The target was holo-[acyl-carrier-protein] synthase from Hydrogenobaculum sp.: MLGIDIIKNIRIAKALERFGYHFLNRVYTEYEINLCKMNVECLSGRFAAKEASIKAFSFLSIRRFSFRDFEVVKSKNGIPELRIKDAYINDFLKAQKLKPFISISHEKEFSVAVCYITKEERIC

The starting binder was an antibody Fv: VH: QVQLQQSGPRLVRPSQTLSLTCAISGDSLSSSLSTLSWIRQSPSRGLEWLGRTFYSTSWYNEYAVSVKSRITVNPDTSRNQFTLQLNSVTPEDTALYYCARYVITVTKYDEDYWGQGTLVTVSS VL: QSALTQPASVSGSPGQSITISCTGTSSENADDFVVTWYQQHPDKAPKVLLYYVDIRDSGVSSRFSGSKSGNTASLTISGLQAEDQADYHCSSNTDEEGYVFGGGTKLTVL

Here is the predicted structure of the unmutated complex.
């Protein structure tokens, strides 16, 4: 199950100019706001990752997902990781042995992200 | 304290270029998402937004349609200032000119700063 | 062109409440209509009163409040005082033209 999204960074800047903290709080978690502050590239990458995640999770046909259902955290290696904010969805993924992965890339004016949901396998 | 200090000529001849400078103290030009604008005020037109420059992943400019062919707004990060250039002025460009800085924050409280104003007269 | 319409003048007596309107040009963008309110005393730069329709800037009296219905935003001043006599401007960020100001409203305290 795969979702992809690309966004111009200026669109995020424009949303911030119009809606300010209302946009931030509608889209991002407190963790993400504390991490990114007003860095538009950081916010745009996470926006794209959340959109990609919404698309990928739509294949599960459970419910409609929103931006705040997902949280993009930094691992200890600085790698973006997807965290699910809903306990029921986390339990569903565990029962189905599914794990989501994300990747984010930036190029000057754009941010792109992918979300990939795959079977969790034992590695021995 | 953040302060905006304007400088530039108060008398300009028709057909010349009006150049004004706005120096910012107490904060960096590019430290956060901020909009650096020029606004003018006259009895006949009230407050008139002329244009702006702002930083997201790079510097962007937007100009009012009425002056778009004649205006340039430039940031100068090394001097922590930004400038207005308005070409081919006429007596109708006589006005009180303000610079302003608007900073979008992660809270509901944004920051808005205005310069002291510069009365520019365009006449022979 | 897309302009913000304000009444040219309003007046009130001390202690009363007055309301100043700011109307955009399109009802289809009602949810996107967001206004900043400024107060301007003679010979001074405008000073922000309210962000995002109804958020008072730090230090602004609770006598100032804002609201919105459709494409019309309203600034309400309760308990009117002599020092409230000033010009009041609304502004909005637009998608295509950048920032716009309303024509301004002169408030007279009688």
């Amino acid at each position: 199950m795969l979702g992809i999204d690309i966004i111009k960074n200026i669109r995020i800047a424009k949303a911030l100019e119009r809606f300010g903290y209302h946009f931030l709080n509608r889209v991002y978690t407190e963790y993400e706001i504390n991490l990114c502050k007003m860095n538009v590239e950081c916010l745009s990458g996470r926006f794209a990752a959340k959109e990609a995640s919404i698309k990928a999770f739509s294949f599960l046909s459970i419910r409609r997902f929103s931006f705040r259902d997902f949280e993009v955290v930094k691992s200890k290696n600085g790698i973006p990781e997807l965290r699910i904010k809903d306990a029921y969805i986390n339990d569903f993924l565990k029962a189905q042995k599914l794990k989501p992965f994300i990747s984010i890339s930036h190029e000057k004016e754009f941010s792109v992200a992918v979300c990939y949901i795959t079977k969790e396998e034992r590695i021995c | 304290q953040v302060q905006l200090q304007q400088s530039g000529p108060r008398l300009v001849r028709p057909s010349q270029t009006l150049s004004l400078t706005c120096a910012i103290s107490g904060d960096s030009l590019s430290s956060s998402l901020s909009t650096l604008s020029w606004i003018r005020q006259s009895p006949s037109r009230g407050l008139e937004w002329l244009g702006r420059t702002f930083y997201s992943t790079s510097w962007y400019n937007e100009y009012a349609v009425s002056v778009k062919s004649r205006i340039t707004v430039n940031p100068d990060t090394s001097r922590n200032q930004f400038t207005l250039q308005l070409n081919s002025v006429t007596p109708e460009d006589t006005a009180l000119y303000y610079c302003a800085r608007y900073v979008i924050t992660v809270t509901k409280y944004d920051e808005d700063y205005w310069g002291q104003g510069t009365l520019v007269t365009v006449s022979s | 062109q897309s302009a913000l319409t304000q009444p040219a003048s309003v007046s009130g007596s001390p202690g009363q409440s007055i309301t100043i309107s700011c109307t955009g040009t399109s009802s289809e963008n009602a949810d996107d209509f967001v206004v900043t309110w400024y107060q301007q005393h003679p010979d001074k730069a405008p000073k922000v009163l309210l962000y995002y329709v109804d958020i008072r800037d730090s230090g602004v009296s609770s006598r100032f409040s804002g609201s919105k219905s459709g494409n019309t935003a309203s600034l309400t001043i309760s308990g009117l005082q002599a020092e409230d006599q000033a010009d009041y401007h609304c502004s909005s960020n637009t998608d295509e033209e950048g920032y716009v100001f309303g024509g301004g409203t002169k408030l007279t305290v009688l």

The site was largely helical. It combined charged residues (K14, E17, R18), a stretch rich in rings (F19, Y21, H22) and nonpolar side chains (I10, L16, L24, I33, M38, V40). Target residues carry no prefix, while H: and L: mark the binder's heavy and light chains, each numbered sequentially.

All structures and outcomes here were computed, and none was tested experimentally. Each candidate was made from, and compared with, the best design so far, called the incumbent.

## Candidate 1

In the model, H:Y60D/H:Y102R/H:V106K appeared to improve binding, and this candidate became the incumbent. In CDR-H2, H:Y60 had rested on I10, whereas the aspartate formed a salt bridge with K14. In CDR-H3, H:V106 had contacted L24, I33, K37 and M38, but the lysine kept only M38. Neither residue at H:102 engaged the target steadily. The new charge pair may have outweighed the lost packing, although no substitution was tested alone.

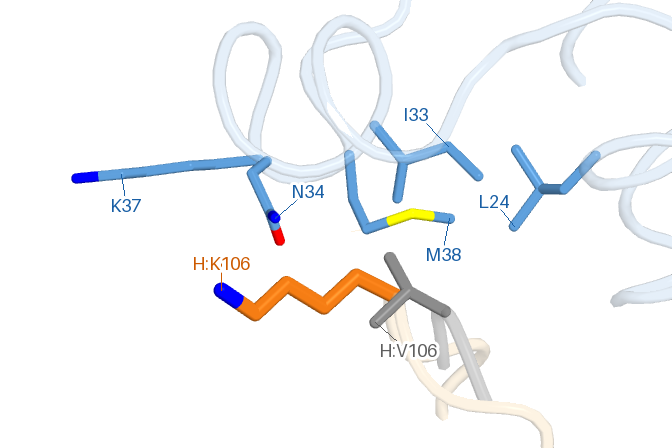
H:V106K beside L24, I33, K37 and M38, with the old side chain gray, the new one orange and target residues blue. Throughout, dashed lines are the polar contacts of just the one model drawn; the text follows the consensus of the predictions, so the two can differ.

## Candidate 2

Relative to the incumbent, H:T35V/H:K108E/L:Y99R hardly altered the predicted association and was not kept. The valine in CDR-H1 packed against E17, which threonine had only grazed. However, L:R99 lost the tyrosine's hydrogen bond to E17, and H:E108 gave up most of the lysine's contact with Y21. Gains and losses may have cancelled.

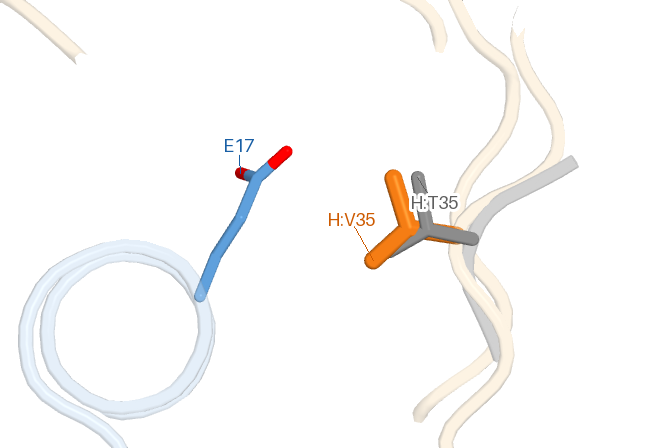
H:T35V next to target E17.

## Candidate 3

For H:L29I/H:S58L/H:K106R/L:N93L, predicted binding was up, and all four substitutions passed into the new incumbent. H:R106 reached I33 and K37 as well as M38. In CDR-L3, L:L93 kept the backbone hydrogen bond to R18 and added packing against E17 and R18. Charged residues have nonpolar stems, which plausibly suited leucine. H:29 and H:58 made no steady contact before or after.

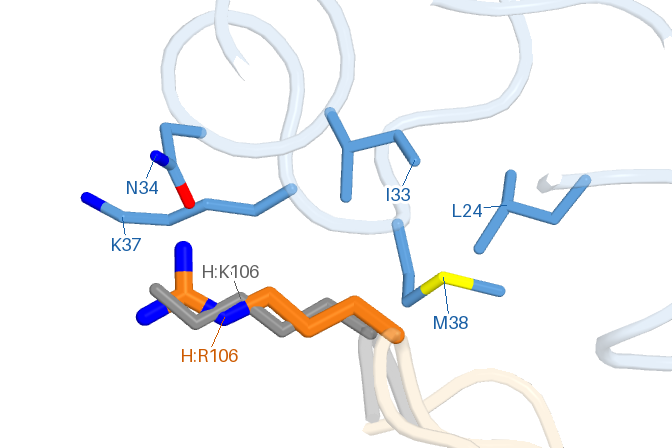
H:K106R with target I33, K37 and M38.

## Candidate 4

Introducing H:I104Y/H:R106Q/L:E28V was predicted to leave binding about the same, so the incumbent stayed. Glutamine at H:106 kept the arginine's packing partners, suggesting that positive charge was unnecessary there. H:Y104 retained the isoleucine's contact with E17 but not L16, while L:28 had no steady partner in either form.

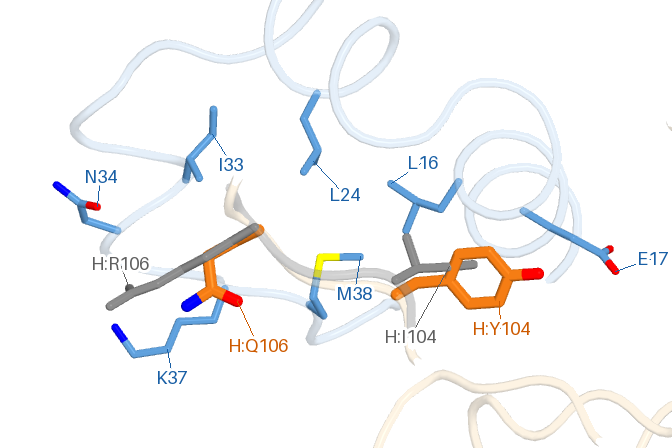
H:R106Q and H:I104Y among target L16, E17, I33, K37 and M38.

## Candidate 5

What H:F54Q/H:S56A/L:I55K did to modelled binding was weaken it, and the candidate was dropped. H:F54 had lain against A13 and E17, and glutamine replaced that packing with a hydrogen bond to E17. L:K55 gained a hydrogen bond to Y21 but lost the isoleucine's contact with H22. H:A56 still touched V40. The new polar bonds may have been poor compensation for lost packing.

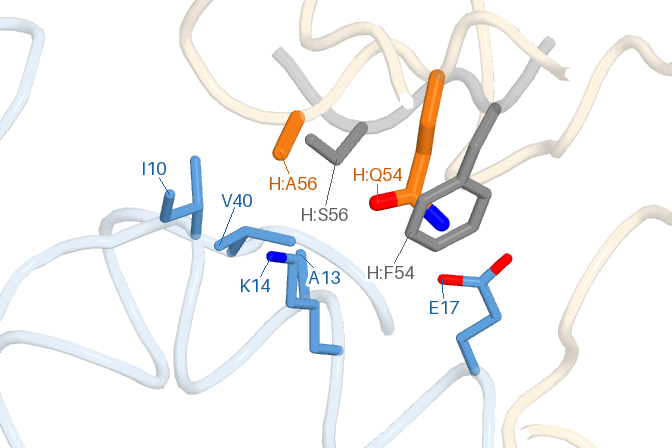
H:F54Q and H:S56A near target A13, E17 and V40.

## Candidate 6

In the model, H:R106I/L:D31M/L:Y52L appeared to leave the binder worse at binding, and it was set aside. H:I106 added contact with L24, while L:M31 lost a marginal one with F19. In CDR-L2, L:Y52 had covered R18, F19 and G20 and made a backbone hydrogen bond with H22. Leucine merely packed against F19 and H22, perhaps because it lacked the breadth of a ring.

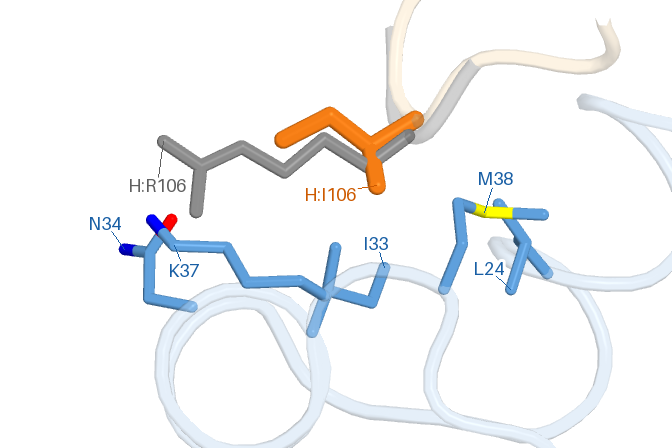
H:R106I beside target L24, I33, K37 and M38.

## Candidate 7

Relative to the incumbent, H:T35H/H:I104L/H:K108I/L:Y52V greatly weakened the predicted association and was discarded. The original residues had together contacted the whole stretch from L16 to H22. The altered binder could not be placed on the target with confidence, so no new contacts could explain the loss.

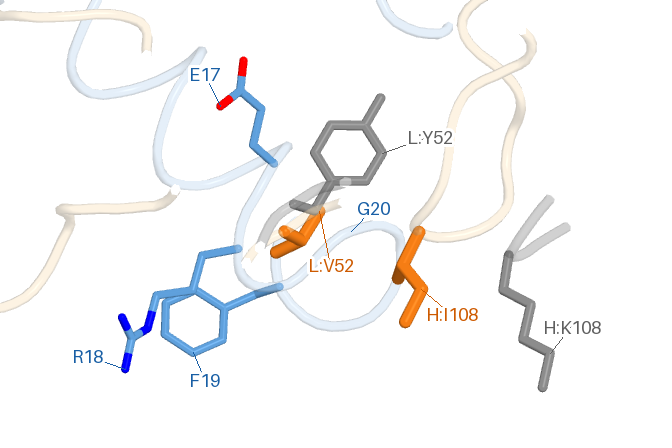
L:Y52V and H:K108I near target E17, R18, F19 and G20, with the old binder overlaid on the new pose.

## Candidate 8

For H:R52T/H:S56W/L:Y52V/L:L93E, computed binding was sharply down, and the incumbent remained. H:T52 lost the arginine's salt bridge to E17, while L:E93 brought a negative charge close to that same glutamate, probably a repulsive arrangement. L:V52 touched only H22. Tryptophan at H:56 extended contact from V40 to N9, I10 and A13, but this did not rescue the combination.

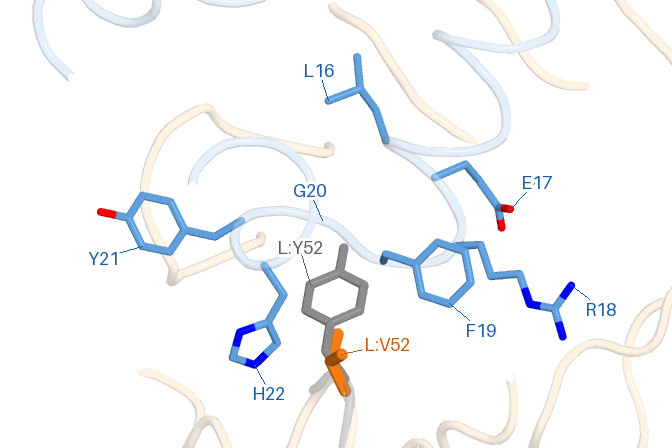
L:Y52V along the target stretch from L16 to H22.

## Candidate 9

Introducing H:I104F/L:V34R/L:L93E was predicted to lower binding greatly, and nothing was carried forward. H:F104 still met L16 and E17, and L:R34 still met F19. L:E93 again put an acid beside E17, where leucine had packed. Repulsion was a likely contributor, although hydrogen bonds to H22 also disappeared and the two bulkier side chains could have mattered.

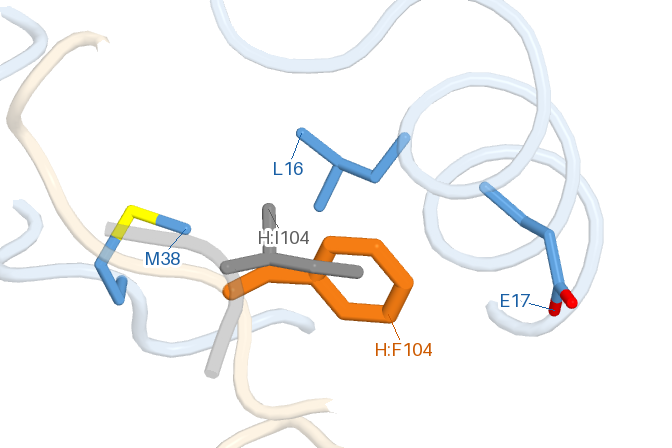
H:I104F with target L16, E17 and M38.

## Candidate 10

The predicted effect of H:T107V/L:D31Y/L:Y52L was to weaken binding severely, so the incumbent stood. L:L52 again lost the tyrosine's packing against R18 and G20. H:V107 only brushed Y21, as before, and L:Y31 exchanged a faint contact with F19 for one with R26. Elsewhere, H:R106 lost I33 and M38, which may help explain a larger drop than in candidate 6.

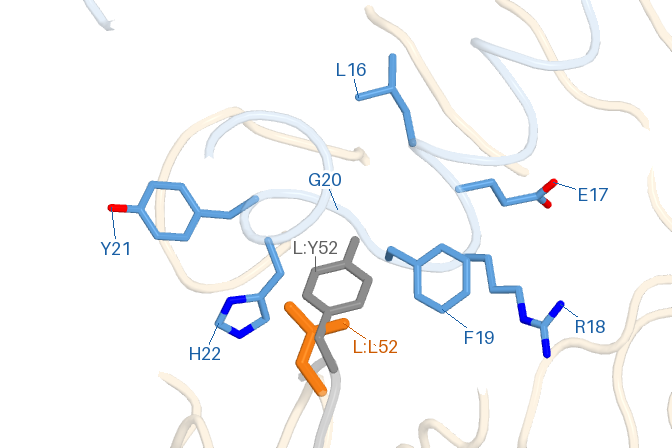
L:Y52L beside target R18, F19, G20 and H22.

## Candidate 11

In the model, H:R106V/H:K108R/L:I55E appeared to leave binding no better or worse, and it was not adopted. H:V106 regained L24, and H:R108 lay against Y21 as lysine had. L:E55 kept the isoleucine's packing and added hydrogen bonds to Y21 and H22. Its neighbours L:Y52 and L:D54 lost their own bonds to H22, possibly offsetting that gain.

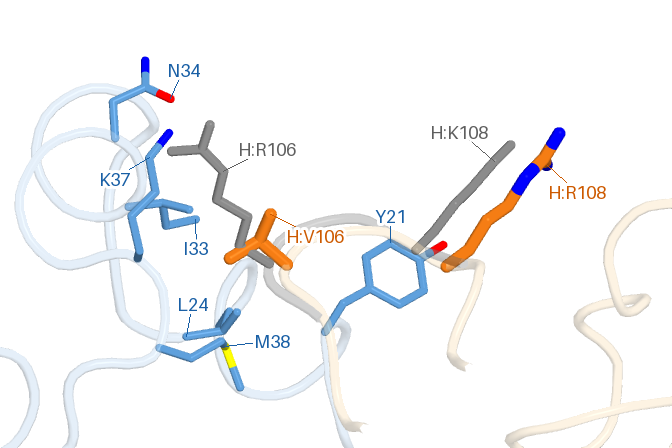
H:R106V and H:K108R with target Y21, L24, I33, K37 and M38.

## Candidate 12

Compared with the incumbent, H:R52K/H:D60I/H:T105V/H:T107Y weakened the computed association and was dropped. H:K52 preserved the salt bridge to E17, whereas H:I60 kept I10 but could not pair with K14. H:V105 turned light contacts into packing against G20, Y21, L24 and M38, yet H:R106 lost I33 and M38. H:Y107 remained peripheral. A gain at one loop position may have cost its neighbour.

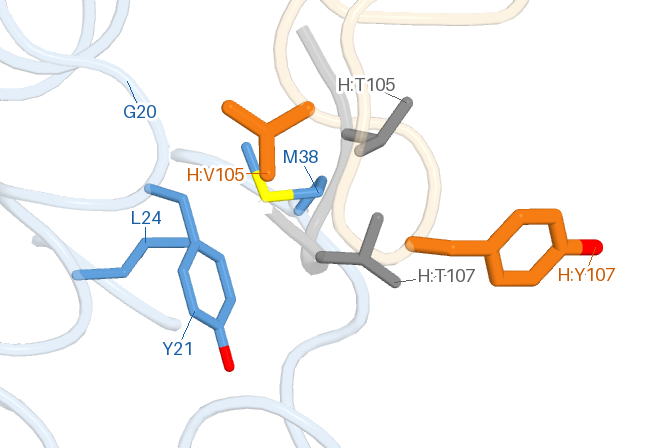
H:T105V and H:T107Y near target G20, Y21, L24 and M38.

## Candidate 13

For H:L33W/L:D54S/L:Y99R, predicted binding was down, leaving the incumbent in place. Where H:L33 had touched L16, tryptophan also reached A13, M38 and V40 and hydrogen-bonded to the M38 backbone. Meanwhile, L:S54 lost the aspartate's bond to H22, and L:R99 lost the tyrosine's bond to E17. Both bonds had also vanished in neutral candidates, so neither loss alone clearly explained the result.

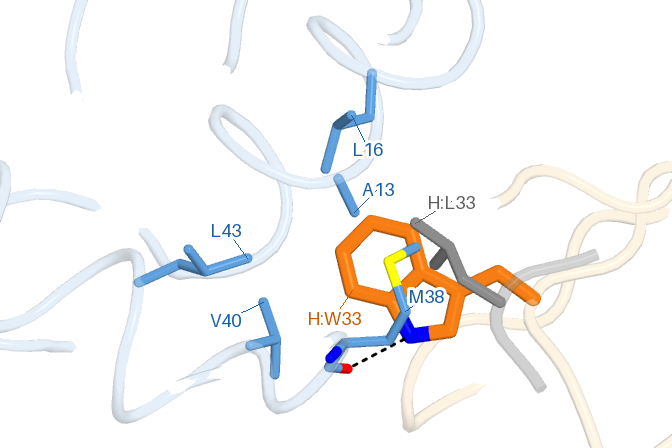
H:L33W among target A13, L16, M38 and V40.

## Candidate 14

Introducing H:F54L/H:R106V/L:I55E was predicted to raise binding slightly, making this the new incumbent. H:L54 kept the phenylalanine's contact with A13 but not E17. H:V106 added L24, and L:E55 hydrogen-bonded to Y21. Elsewhere, H:E62 gained a salt bridge with K14. Candidate 11 had shared two of these substitutions without benefit, which pointed toward H:F54L, but its additional H:K108R prevented a clean comparison.

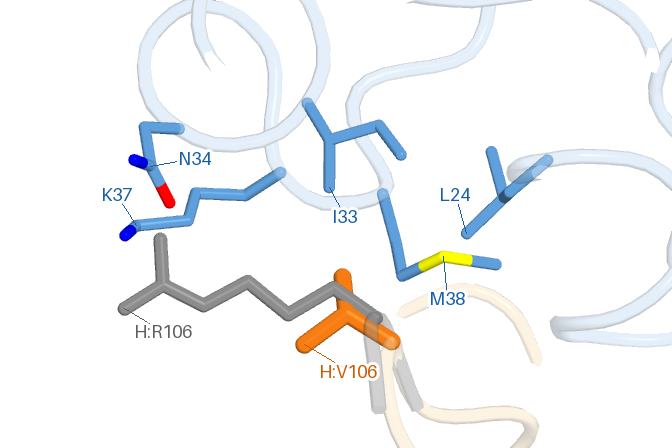
H:R106V against target L24, I33, K37 and M38.

## Candidate 15

What H:S56A/H:L58R/H:D60Y did to predicted binding was leave it roughly as it was, and the incumbent was retained. H:Y60 kept I10 but gave up the salt bridge to K14. H:R58 formed one with E109, which leucine had scarcely reached, and H:A56 loosened contact with V40. One charge pair may have replaced another.

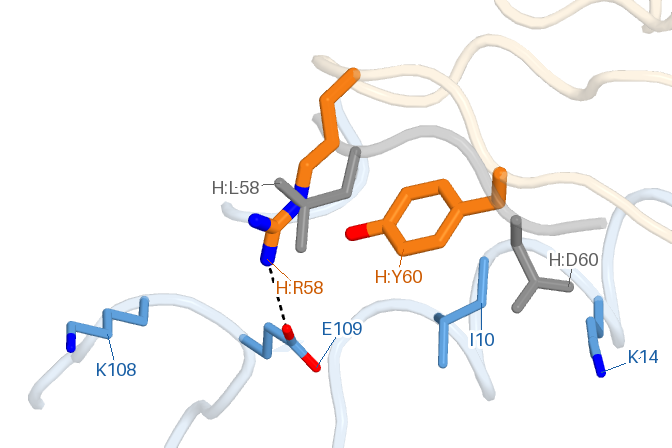
H:L58R and H:D60Y with target I10, K14, K108 and E109.

## Candidate 16

In the model, H:R52H/H:T57W/L:D31W/L:D32L appeared to make binding worse, and it was not kept. The tryptophans replaced marginal contacts with packing, H:W57 against M38, N39 and V40 and L:W31 against F19. L:L32 added packing against R18. However, H:H52 reduced the E17 salt bridge to a hydrogen bond, and the bridges from H:E62 to K14 and L:E28 to R18 disappeared. Extra bulk apparently failed to offset lost charge pairing.

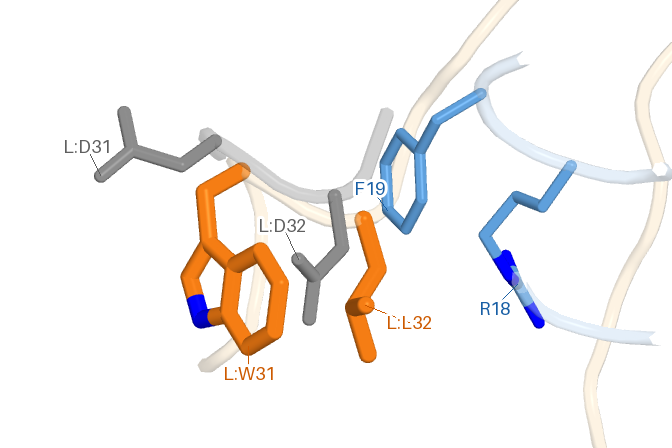
L:D32L and L:D31W beside target R18 and F19.

## What the predictions favored

The best design was candidate 14: VH: QVQLQQSGPRLVRPSQTLSLTCAISGDSISSSLSTLSWIRQSPSRGLEWLGRTLYSTLWDNEYAVSVKSRITVNPDTSRNQFTLQLNSVTPEDTALYYCARRVITVTKYDEDYWGQGTLVTVSS VL: QSALTQPASVSGSPGQSITISCTGTSSENADDFVVTWYQQHPDKAPKVLLYYVDERDSGVSSRFSGSKSGNTASLTISGLQAEDQADYHCSSLTDEEGYVFGGGTKLTVL

It carried H:L29I/H:F54L/H:S58L/H:D60 in place of H:Y60, together with H:Y102R/L:I55E/L:N93L, while H:106 had returned to valine. Its predicted binding was far better than that of the starting binder, and its interface was modelled with confidence.

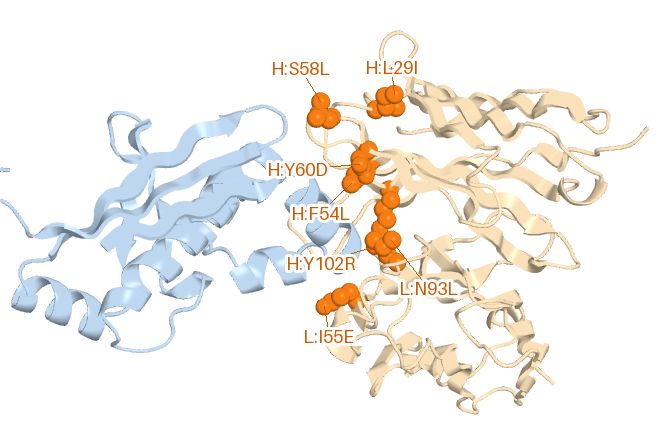
The final complex, with the target pale blue, the binder pale orange and side chains differing from the start as orange spheres.

Because substitutions came in groups, preferences at single positions remained inferences. The predictions favored complementary charges: arginine at H:52 for E17, acids at H:60 and H:62 for K14, and acids at L:28 and L:95 for R18, although the H:60 bridge seemed replaceable. They also favored tyrosine at L:52 over F19 and G20, leucine at L:93 along E17 and R18, and nonpolar residues at H:33, H:54 and H:104 around A13, L16 and M38. Valine at H:106 fitted the patch around L24 and I33, though longer polar residues were tolerated, and either isoleucine or glutamate at L:55 suited Y21 and H22.

The changes to avoid were shrinking L:Y52, replacing H:R52 and placing an acid at L:93. Every candidate containing one of them was predicted to bind worse, even when it gained packing elsewhere.